Computed Binding of an Antibody Fv and Its Variants to an HPr Family Phosphocarrier Protein

The target is an HPr family phosphocarrier protein from Haloferacales; the sequence shown may be one domain of it.

Target: MERVVTVVPEDGLHARPAAKFVETAGEYEARVTVEPVDESRPAVAADSMLAVTGLGIKGGNSVKLVADGDDAEAVLDALEAVLTETVDESQ

Starting design, an antibody Fv numbered sequentially along each chain: VH: EVQLVESGGGLVQPGGSLRLSCAASGFTFSFYRMHWVRQAPGKGLEWVASINPLLGKTSYADSVKGRFTISADTSKNTAYLQMNSLRAEDTAVYYCARPYPGLDGFSQSKGGLGYWGQGTLVTVSS VL: DIQMTQSPSSLSASVGDRVTITCRASQSVSNRLAWYQQKPGKAPKLLIYSATTLQSGVPSRFSGSRSGTDFTLTISSLQPEDFATYYCQQLKGPRTFGQGTKVEIK

Backbone model:
Amino acid sequence: MERVVTVVPEDGLHARPAAKFVETAGEYEARVTVEPVDESRPAVAADSMLAVTGLGIKGGNSVKLVADGDDAEAVLDALEAVLTETVDESQ
Amino acid sequence: EVQLVESGGGLVQPGGSLRLSCAASGFTFSFYRMHWVRQAPGKGLEWVASINPLLGKTSYADSVKGRFTISADTSKNTAYLQMNSLRAEDTAVYYCARPYPGLDGFSQSKGGLGYWGQGTLVTVSS
Amino acid sequence: DIQMTQSPSSLSASVGDRVTITCRASQSVSNRLAWYQQKPGKAPKLLIYSATTLQSGVPSRFSGSRSGTDFTLTISSLQPEDFATYYCQQLKGPRTFGQGTKVEIK
């Protein structure tokens, strides 16, 4: 199952946004990878802080998430929410 | 090289308090959850607590909830365990530990504890 | 909490023996299980994670397997340096350990 998301946080996939992304990915059973849409870097494990921050993803960049497992849709929904800050605004 | 060094162990009375430190080096401290694991003399391993140093998210074993507080200072690359209301059953060697990134692509959250300190002894006795 | 029931509590074996240690989880932990070796006075050493994946530098005589909630550590041919206590740990919830299995020389 795949999903393309445009990253909203100004820091991109660095610092606290990356930590939230990585922790969220690790809460699910599905295997999740993330890669830049422009394929400038190979896909990496979504639950590895070193790998995710190494992608160099900034706010406004788009990423492809690929999830495989029984909870794949749930994890993609959760990760999209982290990447777009929509969950925080709904409060 | 990854190093974890515990300190702050010692003898303390029941009801007393003690603060343990885990000084980390050789890796980006803020990237990994830090764990405390204890082992009573002649007994098995017991997981105590963990923290995400950037998010401040914590988790505790039921046996220590409300009495122990895990914290981290990313500017000092150090995790702490504040132990209050100590009991005789808290007597143990306390290890800090860091997850191993595995080879399966999901290892940081699903990997075992690959790096351990030497441990520091806490004795709770009258 | 997820309980880990490890068996046996201890065993005696000779060099060259095949040794099998089991852990049973009280509920599903998927493949989120690790095995550790601990020698007296030392910190535990990670042997296996994700139920079946050998940690780098661990001899191939060690293997792990899973069948549902049952997990097995096997040492195919016991060596003198393998006399130690072994622990399983589930990694899904609060990180509970099994009670340990002491492997002693016969």
């Amino acid at each position: 199952m795949e999903r393309v998301v445009t990253v909203v946080p100004e820091d991109g996939l660095h610092a606290r946004p990356a930590a939230k992304f990585v922790e969220t990915a690790g809460e699910y059973e599905a295997r999740v990878t993330v890669e830049p849409v422009d394929e400038s870097r190979p896909a990496v494990a979504a639950d590895s802080m070193l790998a995710v921050t190494g992608l160099g993803i900034k706010g406004g960049n788009s990423v492809k998430l690929v999830a495989d497992g029984d909870d794949a849709e749930a994890v993609l929904d959760a990760l999209e929410a982290v990447l777009t800050e929509t969950v925080d605004e709904s409060q | 090289e990854v190093q974890l060094v515990e300190s702050g162990g010692g003898l303390v009375q029941p009801g007393g308090s003690l603060r343990l430190s885990c000084a980390a080096s050789g890796f980006t401290f803020s990237f990994y959850r830090m764990h405390w694991v204890r082992q009573a003399p002649g007994k098995g391993l017991e997981w105590v607590a963990s923290i995400n140093p950037l998010l401040g998210k914590t988790s505790y074993a039921d046996s220590v909830k409300g009495r122990f507080t895990i914290s981290a200072d990313t500017s000092k690359n150090t995790a702490y365990l504040q132990m209050n209301s100590l009991r005789a059953e808290d007597t143990a060697v306390y290890y800090c530990a860091r997850p191993y990134p595995g080879l399966d692509g999901f290892s940081q959250s699903k990997g075992g504890l690959g790096y351990w300190g030497q441990g520091t002894l806490v004795t709770v006795s009258s | 909490d997820i309980q880990m029931t490890q068996s046996p509590s201890s065993l005696s074996a000779s060099v060259g023996d095949r040794v099998t240690i089991t852990c049973r989880a009280s509920q599903s932990v998927s493949n989120r299980l690790a095995w550790y070796q601990q020698k007296p006075g030392k910190a535990p050493k990670l042997l296996i994670y994700s139920a079946t994946t050998l940690q780098s530098g661990v001899p191939s005589r060690f293997s792990g397997s899973r069948s549902g909630t049952d997990f097995t550590l096997t040492i195919s041919s016991l060596q003198p340096e393998d006399f130690a206590t072994y622990y399983c740990q589930q990694l899904k919830g609060p990180r509970t350990f099994g009670q340990g299995t002491k492997v002693e020389i016969k």

All structures and outcomes below are computational predictions; no binding was measured.

1. The first candidate carried VH F31M and VH K57H. In the parent, Phe31 in CDR-H1 lay against target Met49, Leu50 and Thr53, while Lys57 in CDR-H2 formed salt bridges with target Glu23 and Glu27. The pair was predicted to be harmful, and the parent was kept. Met31 still reached Met49 and Thr53 but not Leu50, and His57 kept only a hydrogen bond to Glu23. Histidine usually carries less positive charge than lysine, which may have weakened the pairing with the two glutamates.

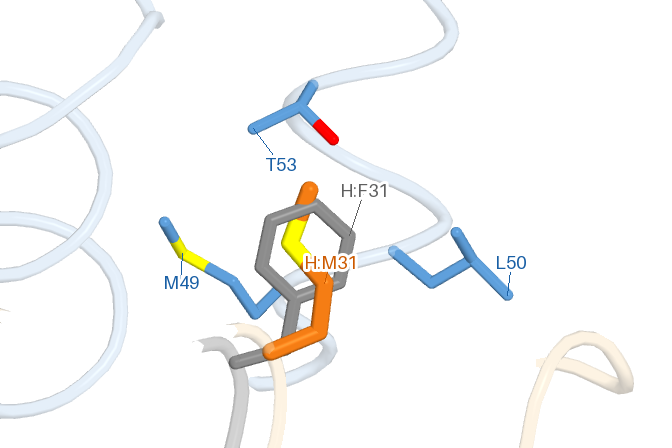
VH F31M, with the old side chain in gray, the new one in orange and target residues Met49, Leu50 and Thr53 in blue. Each close-up shows one of several predicted models, with close polar atoms joined by dashes; some don't hold up in repeat predictions, and the text doesn't count them.

2. The next candidate combined VH L55Y, G105A and S107R. Leu55 in CDR-H2 contacted target Ala19, Lys20 and Glu23; in CDR-H3, Gly105 lay loosely near Ala45 and Ser107 near Asp47. Predicted affinity decreased, so the parent stood. Tyr55 held the same three target residues, Ala105 touched nothing steadily, and Arg107 made a salt bridge with Asp47 while sitting close to the like-charged Arg31. VH Gln108 lost its contact with Ser48 and VH Ser109 its packing against Asp47, while VH Phe106 gained contact with Ser48. These mixed changes do not single out a cause.

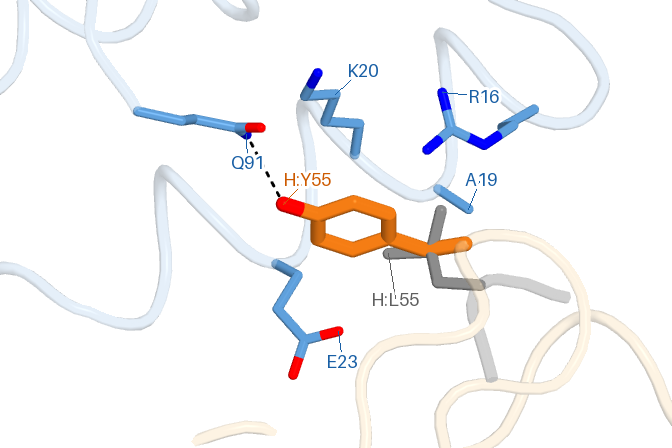
VH L55Y beside target residues Arg16, Ala19, Lys20, Glu23 and Gln91.

3. Three neighboring CDR-H3 residues were changed together: VH D104N, G105L and F106K. In the parent all three made only light contacts, Asp104 with target Arg31, Gly105 with Ala45, and Phe106 with Ala45 and Asp47. This candidate was predicted to bind much worse and was not carried forward. The model gave no dependable placement for the new side chains, so contacts cannot explain the result. One possible factor is that asparagine lacks the negative charge that aspartate offered to Arg31.

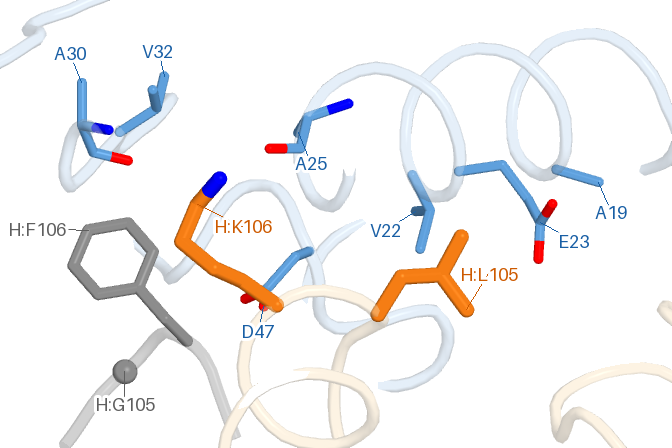
VH F106K and G105L laid onto the earlier design's pose, near target residues Ala19, Val22, Glu23, Ala25, Ala30, Val32 and Asp47.

4. VH L54I, F106D and Q108F came next. Leu54 in CDR-H2 rested on target Ala15 and Ala19, and its backbone hydrogen-bonded to Arg16. In CDR-H3, Phe106 lightly met Ala45 and Asp47, while Gln108 contacted Ser48 and hydrogen-bonded to the backbone of Met49. Predicted affinity was essentially unchanged, and the parent was retained. Ile54 kept the backbone bond and contacted Arg16 and Ala19; Asp106 came only loosely near Ser48, and Phe108 only loosely near Asp47. Isoleucine resembles leucine in size and polarity, which may be why position 54 tolerated the swap.

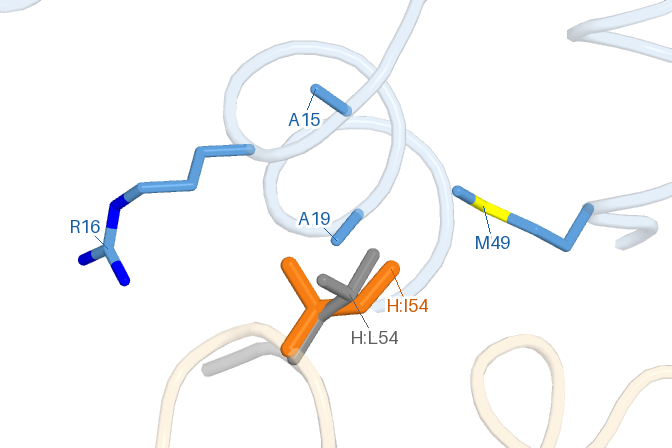
VH L54I near target residues Ala15, Arg16, Ala19 and Met49.

5. Another candidate paired VH F31I with K57Y and S107K. Phe31 covered target Met49, Leu50 and Thr53, Lys57 bridged Glu23 and Glu27, and Ser107 made a marginal contact with Asp47. The combination was computed to be strongly unfavorable, leaving the parent in place. None of the new side chains had a reliable modelled position. Tyrosine has no positive charge to offer the two glutamates, a plausible contributor, though the three mutations cannot be separated.

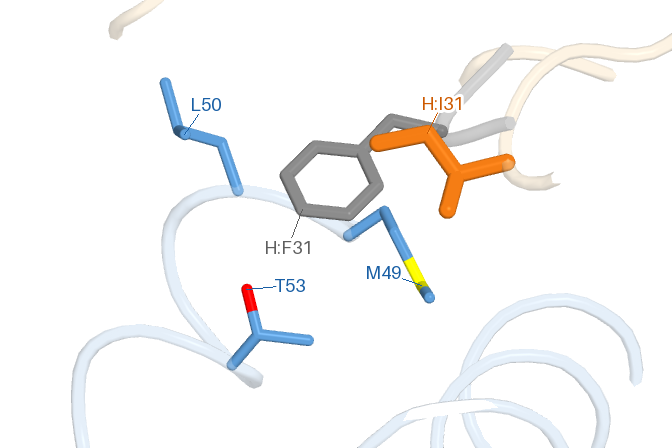
VH F31I at target residues Met49, Leu50 and Thr53.

6. VH L55F, D104N and K110R were then tested together. Leu55 contacted target Ala19, Lys20 and Glu23; Asp104 sat lightly by Arg31; and Lys110, in CDR-H3, skimmed Ala25, Tyr28, Glu29, Ala30 and Asp47. Predicted affinity fell, and the parent did not change. The new side chains were not placed with confidence, so the contacts leave the drop unexplained, and no one mutation can be blamed.

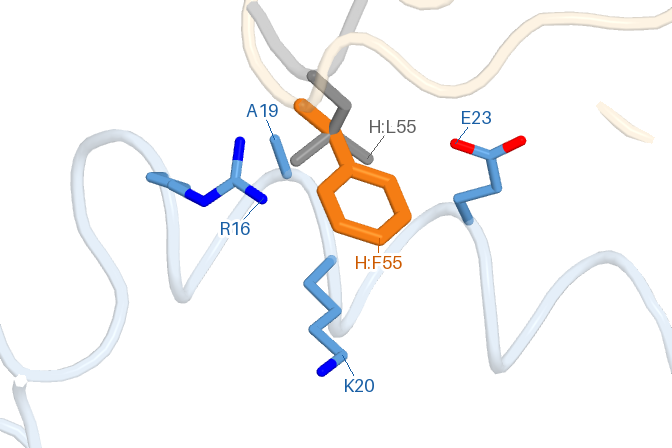
VH L55F beside target residues Arg16, Ala19, Lys20 and Glu23.

7. VH F31I returned, now with L55V and F106Y. The parent's Phe31 faced target Met49, Leu50 and Thr53, its Leu55 faced Ala19, Lys20 and Glu23, and its Phe106 had slight contact with Ala45 and Asp47. This candidate was predicted to bind far worse, and the parent remained. Again there was no trustworthy pose to compare. Ile31 and Val55 are both smaller than the residues they replaced, so they may have covered less of the target's surface.

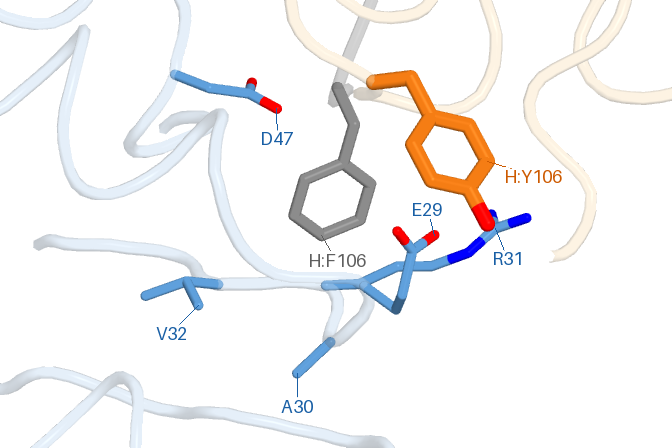
VH F106Y near target residues Glu29, Ala30, Arg31, Val32 and Asp47.

8. Here VH L55F was joined by a light-chain mutation, VL N31L. Leu55 had its contacts with target Ala19, Lys20 and Glu23, whereas Asn31 in CDR-L1 had no steady contact with the target. Together they were predicted to be very harmful, and the parent was kept. Neither new side chain was confidently positioned. Phenylalanine is bulkier than leucine and may fit this site poorly, but the pairing with N31L leaves that open.

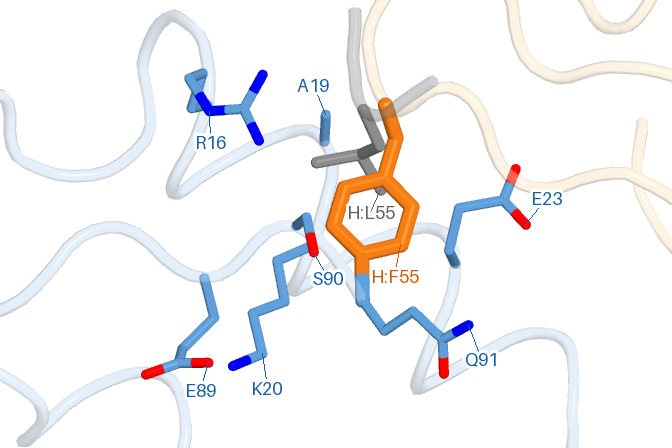
VH L55F near target residues Arg16, Ala19, Lys20, Glu23, Glu89, Ser90 and Gln91.

9. Two CDR-H3 mutations, VH P101E and K110R, made up the following candidate. Pro101 had no steady target contact, and Lys110 only skimmed Ala25, Tyr28, Glu29, Ala30 and Asp47. Predicted affinity increased, and this candidate became the new parent. Glu101 contacted and hydrogen-bonded to target Ser48, while Arg110 hydrogen-bonded to the backbones of Tyr28 and Glu29. VH Ser107 gained contact with Asp47, as Gln108 lost Ser48 and Ser109 lost its packing on Asp47. Glutamate can hydrogen-bond through its side chain where proline cannot, a likely part of the gain, though the two mutations were not tested apart.

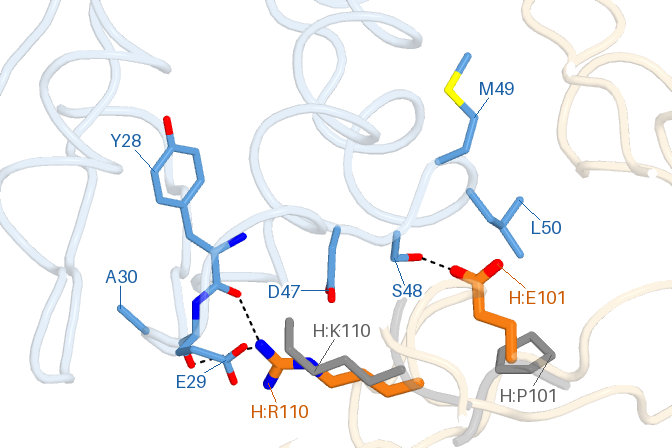
VH K110R and P101E near target residues Tyr28, Glu29, Ala30, Asp47, Ser48, Met49 and Leu50.

10. On the new parent, VH L55F, VH S107A and VL R32E were combined. Leu55 now contacted target Arg16, Ala19, Lys20 and Glu23, and Ser107 hydrogen-bonded to both the side chain and the backbone of Asp47. In CDR-L1, Arg32 hydrogen-bonded to the backbones of Gly26 and Tyr28. The candidate was predicted to bind much worse and was dropped. The new residues lacked a dependable pose. Alanine's side chain cannot hydrogen-bond, so the link to Asp47 was probably weakened, but the other two mutations may matter as much.

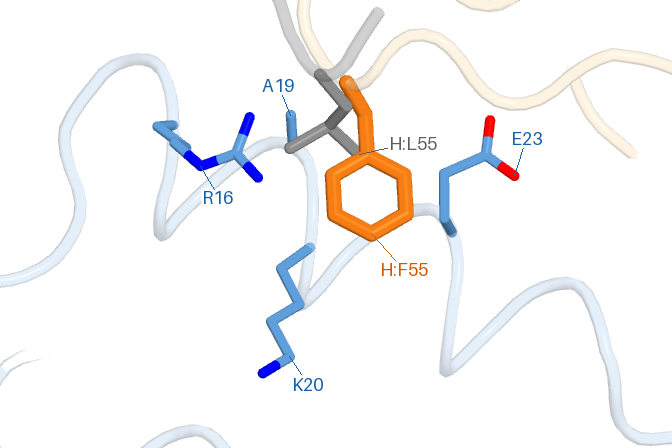
VH L55F beside target residues Arg16, Ala19, Lys20 and Glu23.

11. VH R33M, L54Y and G105P followed. Arg33 in CDR-H1 formed a salt bridge with target Glu23, Leu54 contacted Ala15 and Ala19 with a backbone hydrogen bond to Arg16, and Gly105 grazed Ala45 and Asp47. The set was computed to be highly unfavorable, and the parent was unchanged. Met33 had no steady contact. Tyr54 reached Ala15, Arg16 and Ala19 without the backbone bond, and Pro105 stayed lightly near Ala45. VH Glu101 also lost its packing on Ser48. Methionine is uncharged and cannot replace the salt bridge to Glu23, which may account for part of the loss.

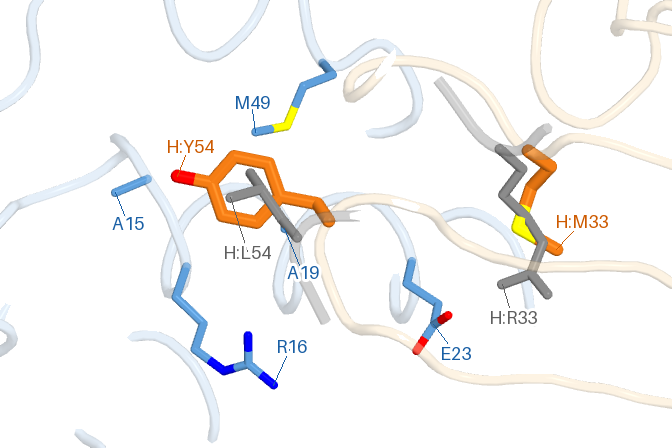
VH L54Y and R33M near target residues Ala15, Arg16, Ala19, Glu23 and Met49.

12. This candidate held VH N52S, VH E101R and VL S30G. Asn52 in CDR-H2 hydrogen-bonded to target Glu23, Glu101 to Ser48, and Ser30 in CDR-L1 to Glu29. Predicted affinity fell sharply, so the parent was retained. Ser52 and Gly30 made only faint contact with their former partners, Arg101 moved to Leu50, and the VH Lys57 salt bridge with Glu23 disappeared. The loss of three polar links at once probably explains much of the drop.

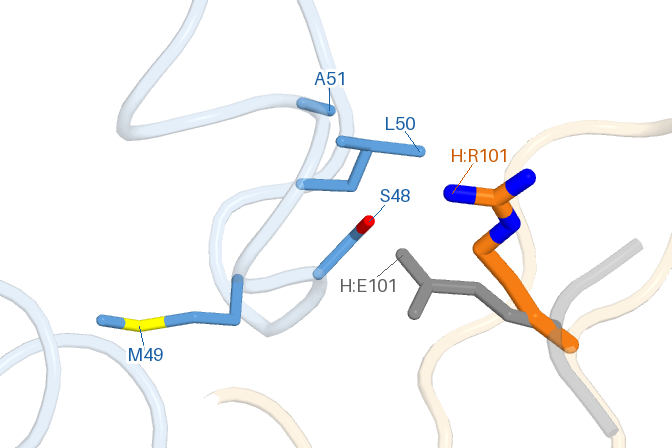
VH E101R near target residues Ser48, Met49, Leu50 and Ala51.

13. VH L54E, F106G and Q108E were introduced together. Leu54 lay on target Ala15 and Ala19 with its backbone bonded to Arg16, Phe106 contacted Arg31, and Gln108 had marginal contact with Asp47 and Met49. The candidate was predicted to bind better and replaced the parent. Glu54 kept the backbone bond and contacted Ala15, Arg16 and Ala19; the backbone of Gly106 hydrogen-bonded to Asp47; Glu108 had no steady contact. VH Ser107 lost its packing on Asp47. A negative side chain beside the positive Arg16 may be favorable, but the three mutations were not separated.

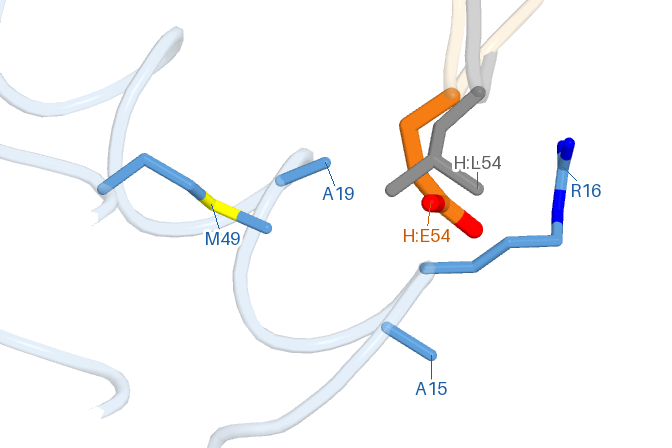
VH L54E near target residues Ala15, Arg16, Ala19 and Met49.

14. The next pair was VH Y32M and R110D. Tyr32 in CDR-H1 only skirted target Leu50. Arg110 formed a salt bridge with Asp47, hydrogen-bonded to the backbone of Glu29 and lay against the like-charged Arg31. Predicted affinity dropped by a large margin, and the parent held. Met32 had no steady contact; Asp110 bridged Arg31 instead but sat close to Asp47. Exchanging an attraction to Asp47 for a repulsion is a plausible cause.

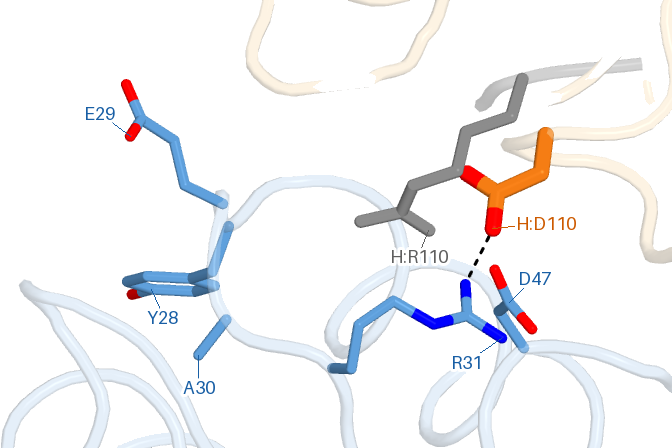
VH R110D near target residues Tyr28, Glu29, Ala30, Arg31 and Asp47.

15. VH L55F was also tried with VL S30E. Leu55 contacted target Arg16, Ala19, Lys20 and Glu23, and Ser30 hydrogen-bonded to Glu29. Together the mutations were predicted to be severely harmful, and the parent stayed. Phe55 kept Arg16 and Lys20 but lost Ala19 and Glu23, and VH Lys57 lost its salt bridge with Glu23. Glu30 lay against Glu29, where two negative charges would be expected to repel.

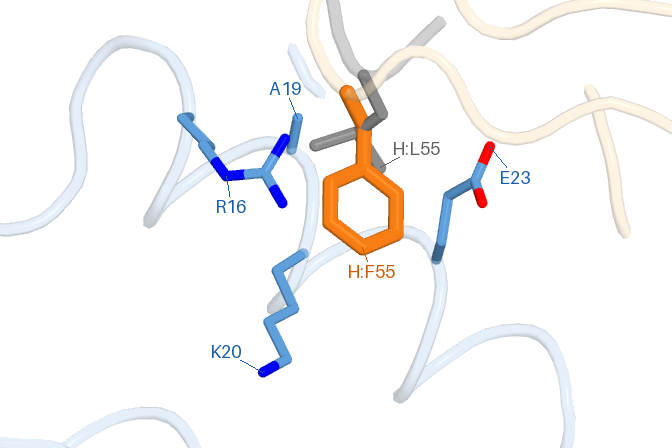
VH L55F beside target residues Arg16, Ala19, Lys20 and Glu23.

The best design overall was candidate 13, which carries VH L54E, P101E, F106G, Q108E and K110R relative to the start. Its predicted affinity is far higher than that of the starting design, and its modelled interface is moderately confident.

Final design: VH: EVQLVESGGGLVQPGGSLRLSCAASGFTFSFYRMHWVRQAPGKGLEWVASINPELGKTSYADSVKGRFTISADTSKNTAYLQMNSLRAEDTAVYYCARPYEGLDGGSESRGGLGYWGQGTLVTVSS VL: DIQMTQSPSSLSASVGDRVTITCRASQSVSNRLAWYQQKPGKAPKLLIYSATTLQSGVPSRFSGSRSGTDFTLTISSLQPEDFATYYCQQLKGPRTFGQGTKVEIK

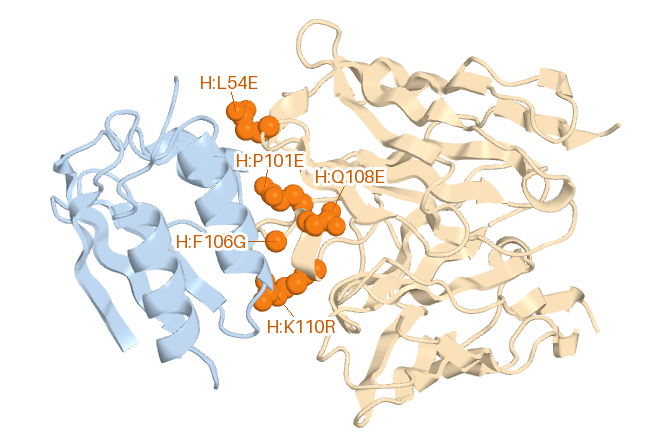
The whole final complex, with the target in pale blue, the binder in pale orange and the side chains that differ from the start as orange spheres.

The predictions favor a binder that answers this target's charges and keeps its hydrophobic contacts. Target Glu23 is the main anchor, met by VH Arg33, Asn52 and Lys57. Positions 33 and 57 appear to need positive side chains, and position 52 one that can hydrogen-bond to Glu23. Nearby, VH Phe31 covers Met49, Leu50 and Thr53; methionine and isoleucine there appeared only in weaker candidates. VH Leu55 looks equally worth keeping, since every candidate with phenylalanine, tyrosine or valine there was predicted to be worse, though always alongside other mutations.

VH position 54, beside Arg16, accepted isoleucine without a clear change and glutamate within an improved set. In CDR-H3, the predictions favor glutamate at 101 for Ser48, aspartate at 104 for Arg31, and arginine at 110 for Asp47 and the backbone of Glu29. Glycine at 106 belongs to the best design, but its separate value is unknown. In VL, Ser30 and Arg32 supply hydrogen bonds to Glu29 and to the backbones of Gly26 and Tyr28, and their replacements appeared only in much weaker candidates. What to avoid, on these predictions, is removing positive charge near Glu23, placing negative charge against Glu29 or Asp47, and altering VH Phe31 or Leu55.